Mutational analysis of a nanobody against a DUF3168 domain-containing protein

The target is a DUF3168 domain-containing protein from Paracoccus.

Target sequence: MLEPSLALQTAVGDALAASPAVTAHVAPERIRAGSIRPEFMPAILLPAGNVEILGRAASGQTVAEVSLILHLWAVQDSSDVAQEIAGAVLAVLMDAPPAAGFWFDEWDRPSLAWVPDPDPAQSHSHAAIKLRAVIRWRAI

Starting nanobody, numbered sequentially: DVQLQASGGGSVQAGGSLRLSCVASQNLDSFSSLGWYRQVPGSQRERVALIISGDIFYAGSVEGRFTISRDNAKNSIYLQMNNLKPEDSAVYYCRAFRGGAYWGQGTQVTVSS

A model of the two together, with the target as the first chain:
């Protein structure tokens, strides 16, 4: 049986890593799973998502609602680089990413909030980007 | 360009019933999903019921008590709410989806014990 949050994380991560606008700022190896503050910045972190199985469609496919919070971290300086990365990420995620082995019934437009850094000595920028989808797949 | 007008909210005692209505400005078949959500102040908006390509899904907390339906001739979506409980009190929003979400303005449901 497909695990829906990993499937969505993978599709999102792959779409971001395939974007030249994103990878101009964020090395592909820094677009990864995890919710821990990254050692190296800039980075994009995709922690485990929330999954709710909605049921089974008449076709026999399983349908689930999946929510993820994508975390963007960057060094805050005078260059506005965090905002440039955020714009590139939002541009990719305005539309559902390509999917393998599952289908999107819904893809919500992302929402972004800038999060104050609890360690002010570090001068870092942190954005939380909320993603929500309804996906379906056939469990064999 | 897409307008959703929700109505039918009100006050009712526990065990009572209400029927919510939502009129869309466009043909309902133009949307890939239709649904009802609700929100209590200070909480996130939660899914109550969805219609996706003829399939209907309910939140577990309302299954068996609530029924979503549609009338294409009236461009209307309904939520029949039976055996209402105080925890069902919320602002109810209709939602239509086509490449993104369109929301109604909300209608208040208040269930007193």
């Amino acid at each position: 049986m497909l695990e829906p949050s990993l499937a969505l994380q993978t599709a999102v991560g792959d779409a971001l890593a395939a974007s030249p606008a994103v990878t101009a700022h964020v090395a592909p190896e820094r677009i990864r799973a995890g919710s821990i503050r990254p050692e190296f910045m800039p980075a994009i972190l995709l922690p485990a998502g929330n999954v709710e199985i909605l049921g089974r469609a008449a076709s026999g496919q399983t349908v689930a609602e999946v929510s993820l919070i994508l975390h963007l971290w960057a060094v805050q300086d005078s260059s506005d680089v965090a905002q440039e990365i955020a714009g590139a990420v939002l541009a990719v995620l305005m539309d559902a990413p390509p999917a393998a082995g599952f289908w999107f019934d819904e893809w919500d437009r992302p929402s972004l909030a800038w999060v104050p850094d609890p360690d002010p000595a570090q001068s870092h920028s942190h954005a939380a980007i909320k993603l929500r989808a309804v996906i379906r797949w056939r469990a064999i | 360009d897409v307008q959703l007008q929700a109505s039918g909210g009100g006050s009712v005692q526990a065990g009572g019933s209400l029927r919510l209505s939502c009129v869309a400005s466009q043909n309902l078949d133009s949307f890939s999903s239709l649904g009802w959500y609700r929100q209590v102040p200070g909480s996130q908006r939660e899914r109550v019921a969805l219609i996706i390509s003829g399939d209907i899904f309910y939140a577990g907390s309302v299954e068996g008590r609530f029924t979503i339906s549609r009338d294409n001739a009236k461009n209307s979506i309904y939520l029949q709410m039976n055996n209402l409980k105080p925890e069902d009190s919320a602002v109810y929003y209709c939602r239509a989806f086509r490449g993104g979400a369109y929301w109604g303005q909300g209608t208040q449901v208040t269930v007193s014990s």

All structures and binding effects described here are computed predictions, not experimental measurements.

The first mutant of the nanobody combines Ile52→Tyr and Phe57→Leu in CDR2 with Arg95→His in CDR3. Ile52 rests against target Asp105, Phe57 covers target Leu54, Gly55 and Val63, and Arg95 pairs with target Glu106 and Asp108. Predicted binding is far weaker. The mutant has no reliable placement, so the loss cannot be traced to particular contacts.

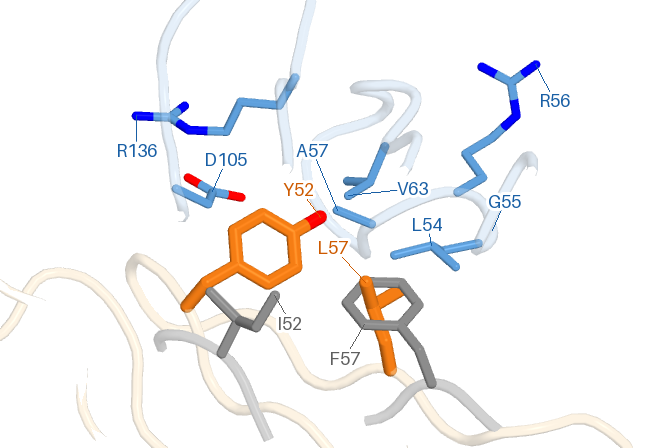
Ile52→Tyr and Phe57→Leu near target Leu54, Val63 and Asp105, with old side chains gray, new ones orange and target residues blue. Here and below, any dashes link polar atoms that lie close in one sampled model; the text counts only contacts that most of the models share.

The second mutant carries Ile52→Leu, Asp55→His and Phe57→Tyr, all in CDR2. Asp55 touches target Ala57 and hydrogen-bonds to the backbone of target Ala58. The modelled interface deteriorates. Leu52 and His55 keep their predecessors' contacts, while Tyr57 bonds to the target's Arg56 backbone but leaves Val63. Losing that nonpolar contact, or the charge at 55, may be responsible.

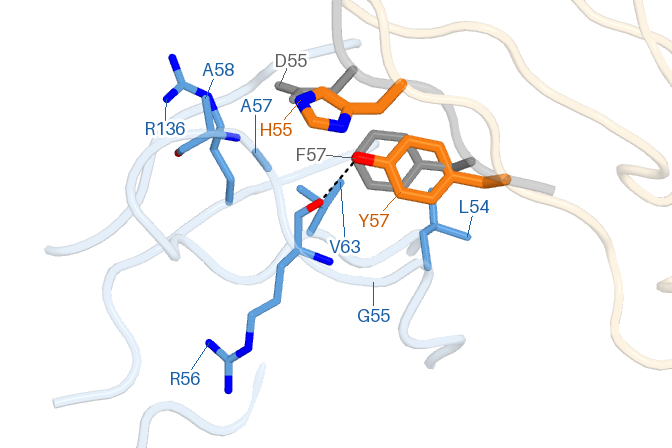
Phe57→Tyr and Asp55→His near target Arg56, Ala57, Ala58 and Val63.

Next come Leu50→Ser in CDR2 and Phe97→Trp and Gly99→Ala in CDR3. Phe97 lies against target Glu106 and Trp107, whereas Leu50 only grazes target Leu54 and Glu106, and Gly99 target Arg109. Computed binding goes up, and this mutant becomes the parent. Trp97 retains the packing and adds a hydrogen bond to target Asp108, plausibly through its ring NH. Ser50 and Ala99 contact little, but nanobody Ile52 gains contacts with target Val134 and Arg136, and Ser53 with Asp105, so the benefit may be shared.

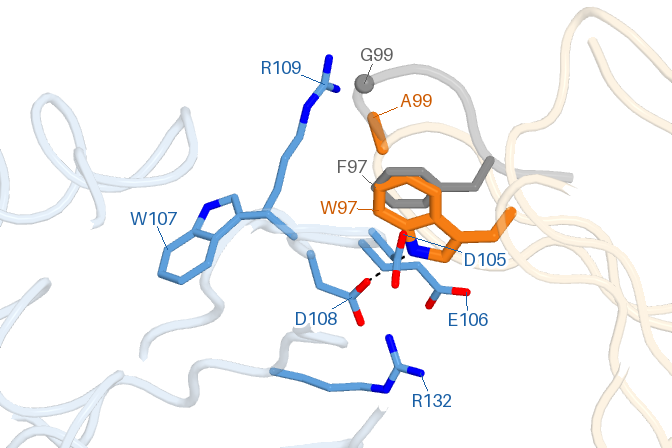
Phe97→Trp and Gly99→Ala beside target Glu106, Trp107, Asp108 and Arg109.

Ser50→Leu and Trp97→Arg replace a serine with no lasting contact and the tryptophan on target Glu106, Trp107 and Asp108. Predicted binding is essentially unchanged, and the parent stays. Leu50 meets target Leu54, and Arg97 forms salt bridges with target Glu106 and Asp108, although close to the like-charged Arg132. Nanobody Arg95 loses its own bridge to Glu106, suggesting that the two arginines compete.

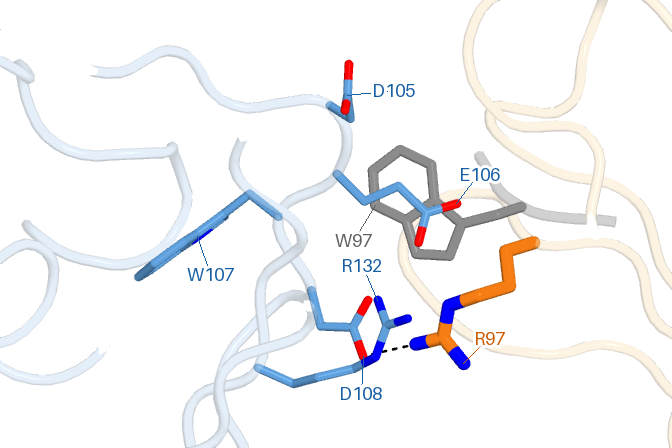
Trp97→Arg among target Glu106, Asp108 and Arg132.

Ser53→Lys in CDR2 is paired with Arg95→Glu. Ser53 hydrogen-bonds to target Asp105, and Arg95 bridges to target Glu106 while sitting near target Arg132. The pair is predicted to stabilize the complex and is carried forward. Lys53 makes a salt bridge with Asp105, and Glu95 has no persistent partner. The new ion pair, relief of repulsion from Arg132, or both could explain the gain.

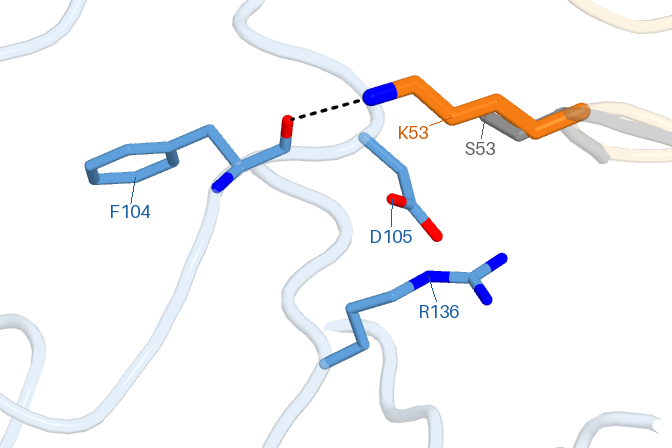
Ser53→Lys near target Phe104, Asp105 and Arg136.

Ile52→Val and Asp55→Lys alter the isoleucine on target Asp105 and the aspartate, which now also forms a salt bridge with target Arg136. Computed binding drops sharply. No dependable binding arrangement emerges, though a lysine facing Arg136 would be expected to turn attraction into repulsion.

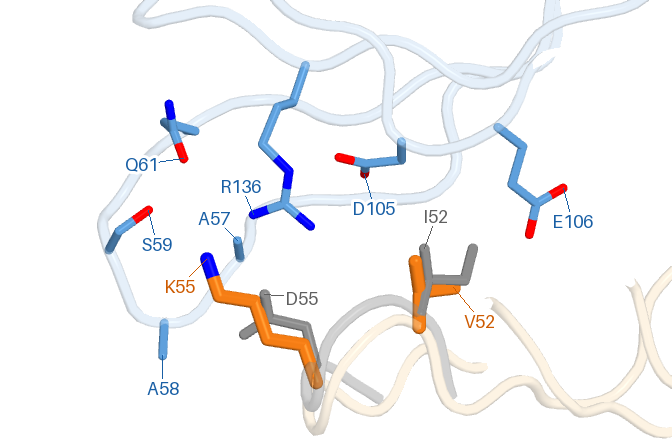
Ile52→Val and Asp55→Lys, overlaid on the parent's pose, near target Ala57, Asp105 and Arg136.

The seventh mutant combines Lys53→Ser, Trp97→Arg and Ala99→Gly. Lys53 pairs with target Asp105, Trp97 lies along target Glu106 to Asp108, and Ala99 brushes target Trp107 to Arg109. The modelled interface improves, giving a new parent. Ser53 hydrogen-bonds to Asp105, Arg97 bridges Glu106 and Asp108, and Gly99 bonds backbone to backbone with Arg109. Nanobody Ser32 and Ser33 add hydrogen bonds to Glu106. Unlike in the fourth mutant, Arg97 has no competing arginine at 95, which may let it use this acidic patch more fully.

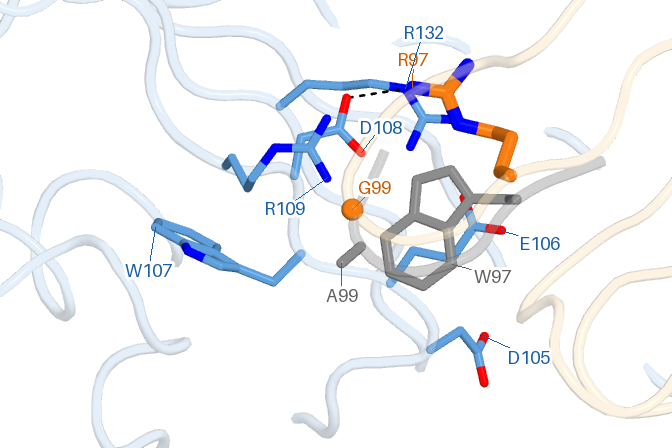
Trp97→Arg and Ala99→Gly with target Glu106, Asp108, Arg109 and Arg132.

Ile52→Val returns with Asp55→Thr. In this parent, Ile52 touches target Asp105 and Val134, and Asp55 engages target Ala57, Ala58 and Arg136. Predicted binding is much weaker. The shorter Val52 no longer reaches Val134, though its backbone bonds to Arg136, and Thr55 keeps only Ala57. Losing both the salt bridge and the Ala58 hydrogen bond is a likely cost.

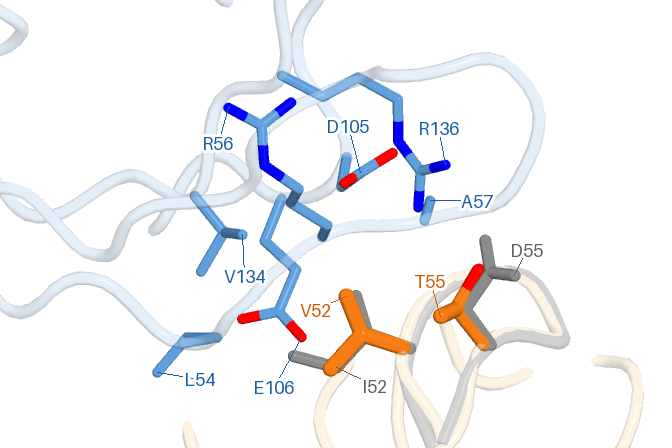
Ile52→Val and Asp55→Thr near target Ala57, Asp105, Val134 and Arg136.

Ile52→Met, Ser53→Asn and Asp55→Met change the same two positions and the serine bonded to target Asp105. They are predicted to destabilize the complex greatly. Asn53 preserves that bond, Met52 shifts from Asp105 to target Glu106, and Met55 lies against target Ala57, Val63 and Arg136. This packing apparently cannot replace the aspartate's polar bonds, and the nanobody's CDR1 serines also lose bonds to Glu106.

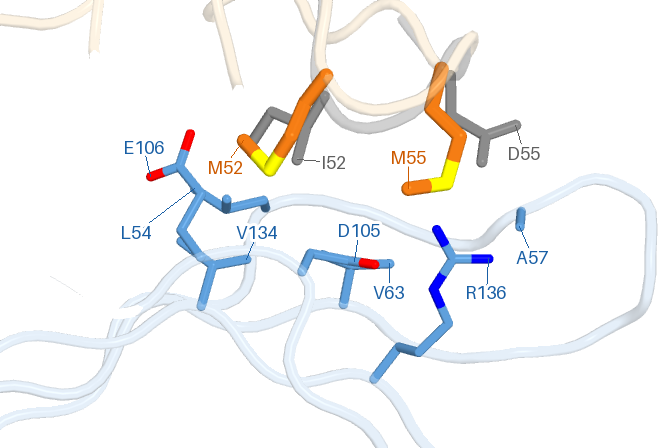
Ile52→Met and Asp55→Met near target Val63, Glu106, Val134 and Arg136.

Ser33→His in CDR1 accompanies Arg97→Trp. Ser33 binds target Glu106 through side chain and backbone, and Arg97 pairs with target Glu106 and Asp108. Computed binding falls steeply. His33 keeps one hydrogen bond and Trp97 resumes its earlier contacts, but both salt bridges disappear, as does the backbone bond from nanobody Arg98 to target Arg109. The acidic patch probably needs its positive partner in this parent.

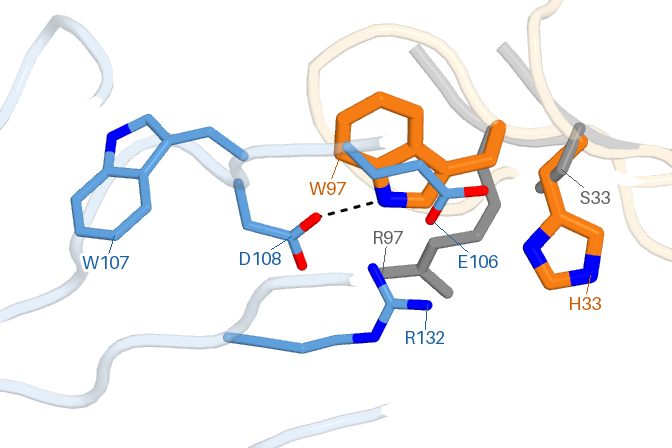
Arg97→Trp and Ser33→His around target Glu106, Trp107 and Asp108.

Ser32→Lys and Arg97→Gln replace two residues that both grip target Glu106. The modelled interface deteriorates. Lys32 scarcely reaches target Asp105 or Glu106, and neutral Gln97 merely rests against Glu106. A positive charge seemingly helps only where it is positioned to pair.

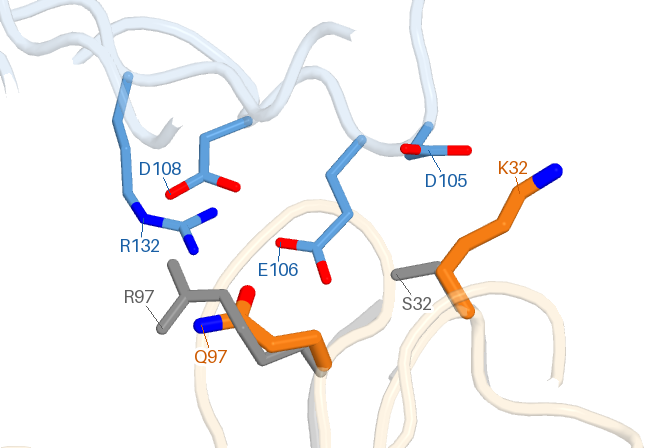
Arg97→Gln and Ser32→Lys near target Asp105, Glu106 and Asp108.

The twelfth mutant carries Asp55→Glu, Phe57→Leu and Gly99→Ser. Asp55 pairs with target Arg136, Phe57 spans target Leu54 through Ala57 plus Val63, and Gly99 bonds to the target's Arg109 backbone. Predicted binding weakens drastically. The nanobody's position becomes uncertain, so contacts offer no explanation for these conservative-looking mutations.

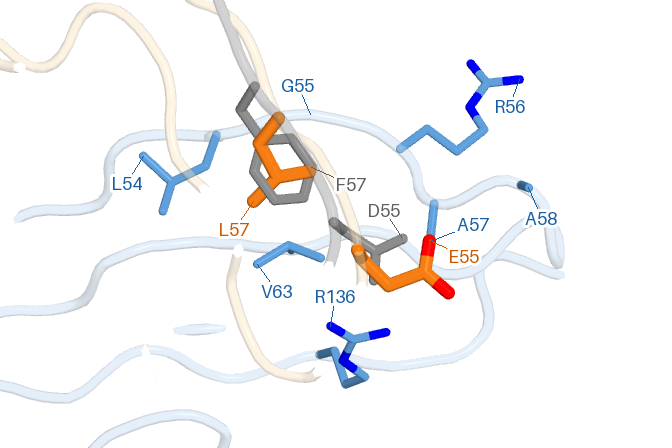
Phe57→Leu and Asp55→Glu near target Leu54, Ala57, Val63 and Arg136.

Ser53→Lys, Asp55→Ile and Phe57→Val alter the partners of target Asp105, Arg136 and the patch around Leu54, respectively. Computed binding goes down by a wide margin. Lys53 forms no salt bridge this time, Ile55 makes only nonpolar contacts, and Val57 touches just Leu54. Nanobody framework residue Arg47 also loses its bridge to target Glu52, suggesting that this whole side loosens.

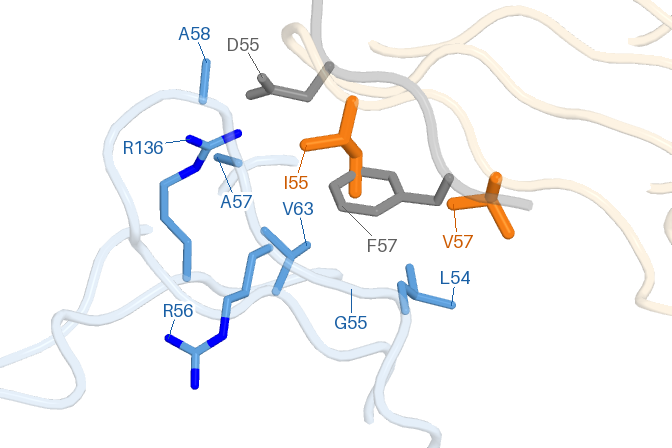
Asp55→Ile and Phe57→Val near target Leu54, Ala57, Val63 and Arg136.

Ser32→Asp, Phe57→Ser and Arg97→Lys affect two partners of target Glu106 and the ring over target Leu54 and Val63. The set is predicted to destabilize the complex severely. The model finds no trustworthy arrangement; an acid beside Glu106 and removal of the ring are both plausible causes.

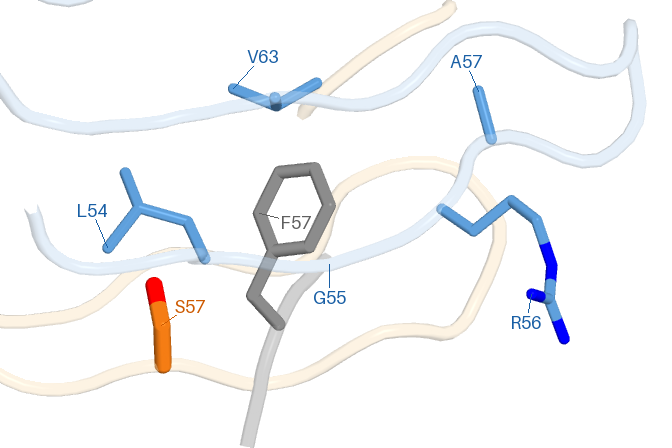
Phe57→Ser opposite target Leu54, Gly55 and Val63.

Ser33→Arg and Ser53→Arg replace the serines bonded to target Glu106 and Asp105. Predicted binding is far weaker. Arg53 reaches the Asp105 backbone, and Arg33 bridges target Glu65 and Glu106 but approaches target Arg132. Nanobody Arg47 loses Glu65 and Ser32 loses its Glu106 bond, so the new pairs appear to displace existing ones.

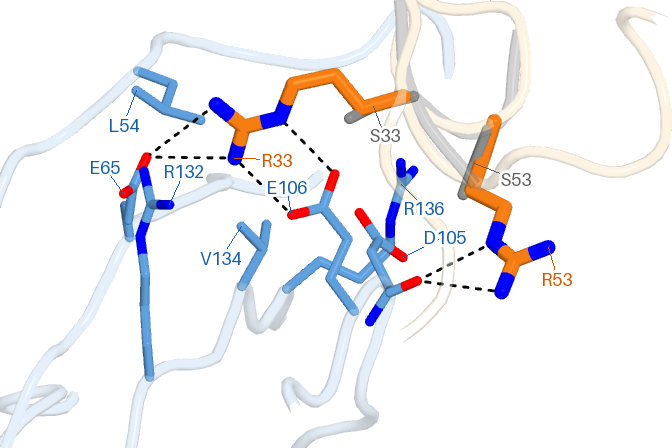
Ser33→Arg and Ser53→Arg near target Glu65, Asp105, Glu106 and Arg132.

Ser30→Ile in CDR1 joins Glu95→Arg and Arg97→Phe. Of the old residues, only Arg97 has steady contacts, notably its bridges to target Glu106 and Asp108. The modelled interface deteriorates markedly. Ile30 stays clear of the target, Arg95 pairs with Glu106 near target Arg132, and Phe97 provides packing alone. The nanobody's CDR1 serines lose bonds to Glu106, consistent with arginine serving better at 97 than at 95.

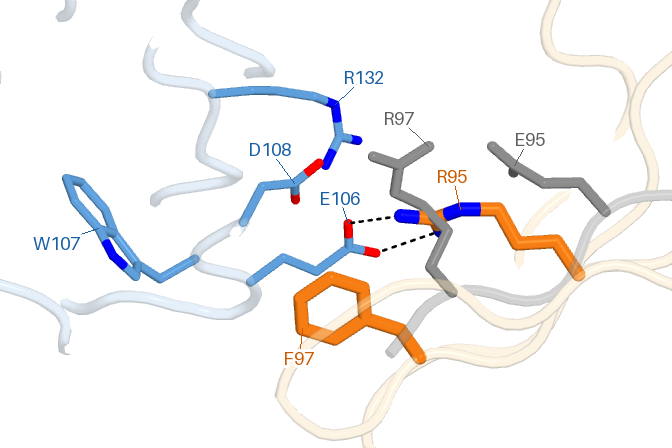
Arg97→Phe and Glu95→Arg near target Glu106, Asp108 and Arg132.

Phe57→Ile and Gly99→His change the ring spanning five target residues and the glycine bonded to target Arg109. Computed binding drops substantially. His99 keeps the backbone bond and adds packing, whereas Ile57 touches only target Leu54 and Val63, and nanobody Ser32 and Ser33 lose bonds to target Glu106. The smaller, branched side chain probably covers this stretch of strand poorly.

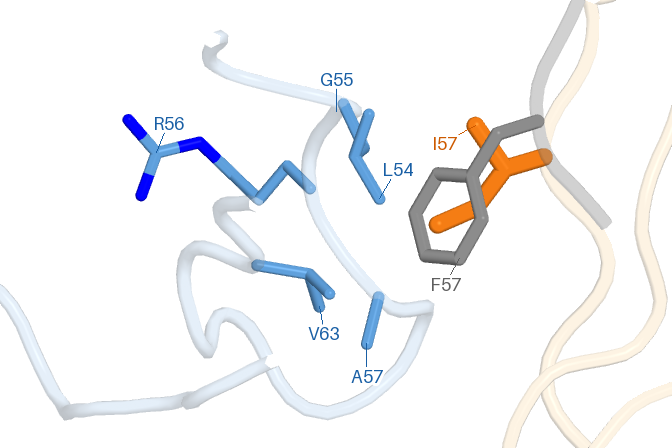
Phe57→Ile against target Leu54, Gly55, Arg56, Ala57 and Val63.

The best design overall is the seventh mutant, which differs from the start by Leu50→Ser, Arg95→Glu and Phe97→Arg. Its predicted binding is far stronger, and its interface is modelled with confidence.

Final sequence: DVQLQASGGGSVQAGGSLRLSCVASQNLDSFSSLGWYRQVPGSQRERVASIISGDIFYAGSVEGRFTISRDNAKNSIYLQMNNLKPEDSAVYYCEARRGGAYWGQGTQVTVSS

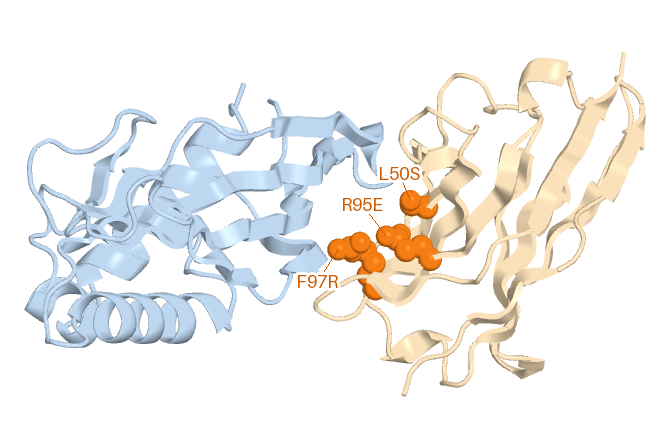
The final complex, with the target pale blue, the nanobody pale orange and side chains that differ from the start as orange spheres.

The predictions favor a nanobody with arginine at 97 for target Glu106 and Asp108, no competing arginine at 95, and small hydrogen-bonding serines at 32, 33 and 53 for target Glu106 and Asp105. In CDR2, they favor isoleucine at 52 against target Asp105 and Val134, aspartate at 55 for target Arg136 and the Ala58 backbone, and phenylalanine at 57 across target Leu54 to Ala57 and Val63. Nanobody Arg47, never mutated, pairs with target Glu52 and Glu65, while the backbone at 98 and 99 holds target Arg109. The models disfavor bulky residues at 32 and 33, extra positive charge near target Arg132, and replacement of Ile52, Asp55 or Phe57. Because every mutant combines several mutations, these preferences for individual positions remain inferences.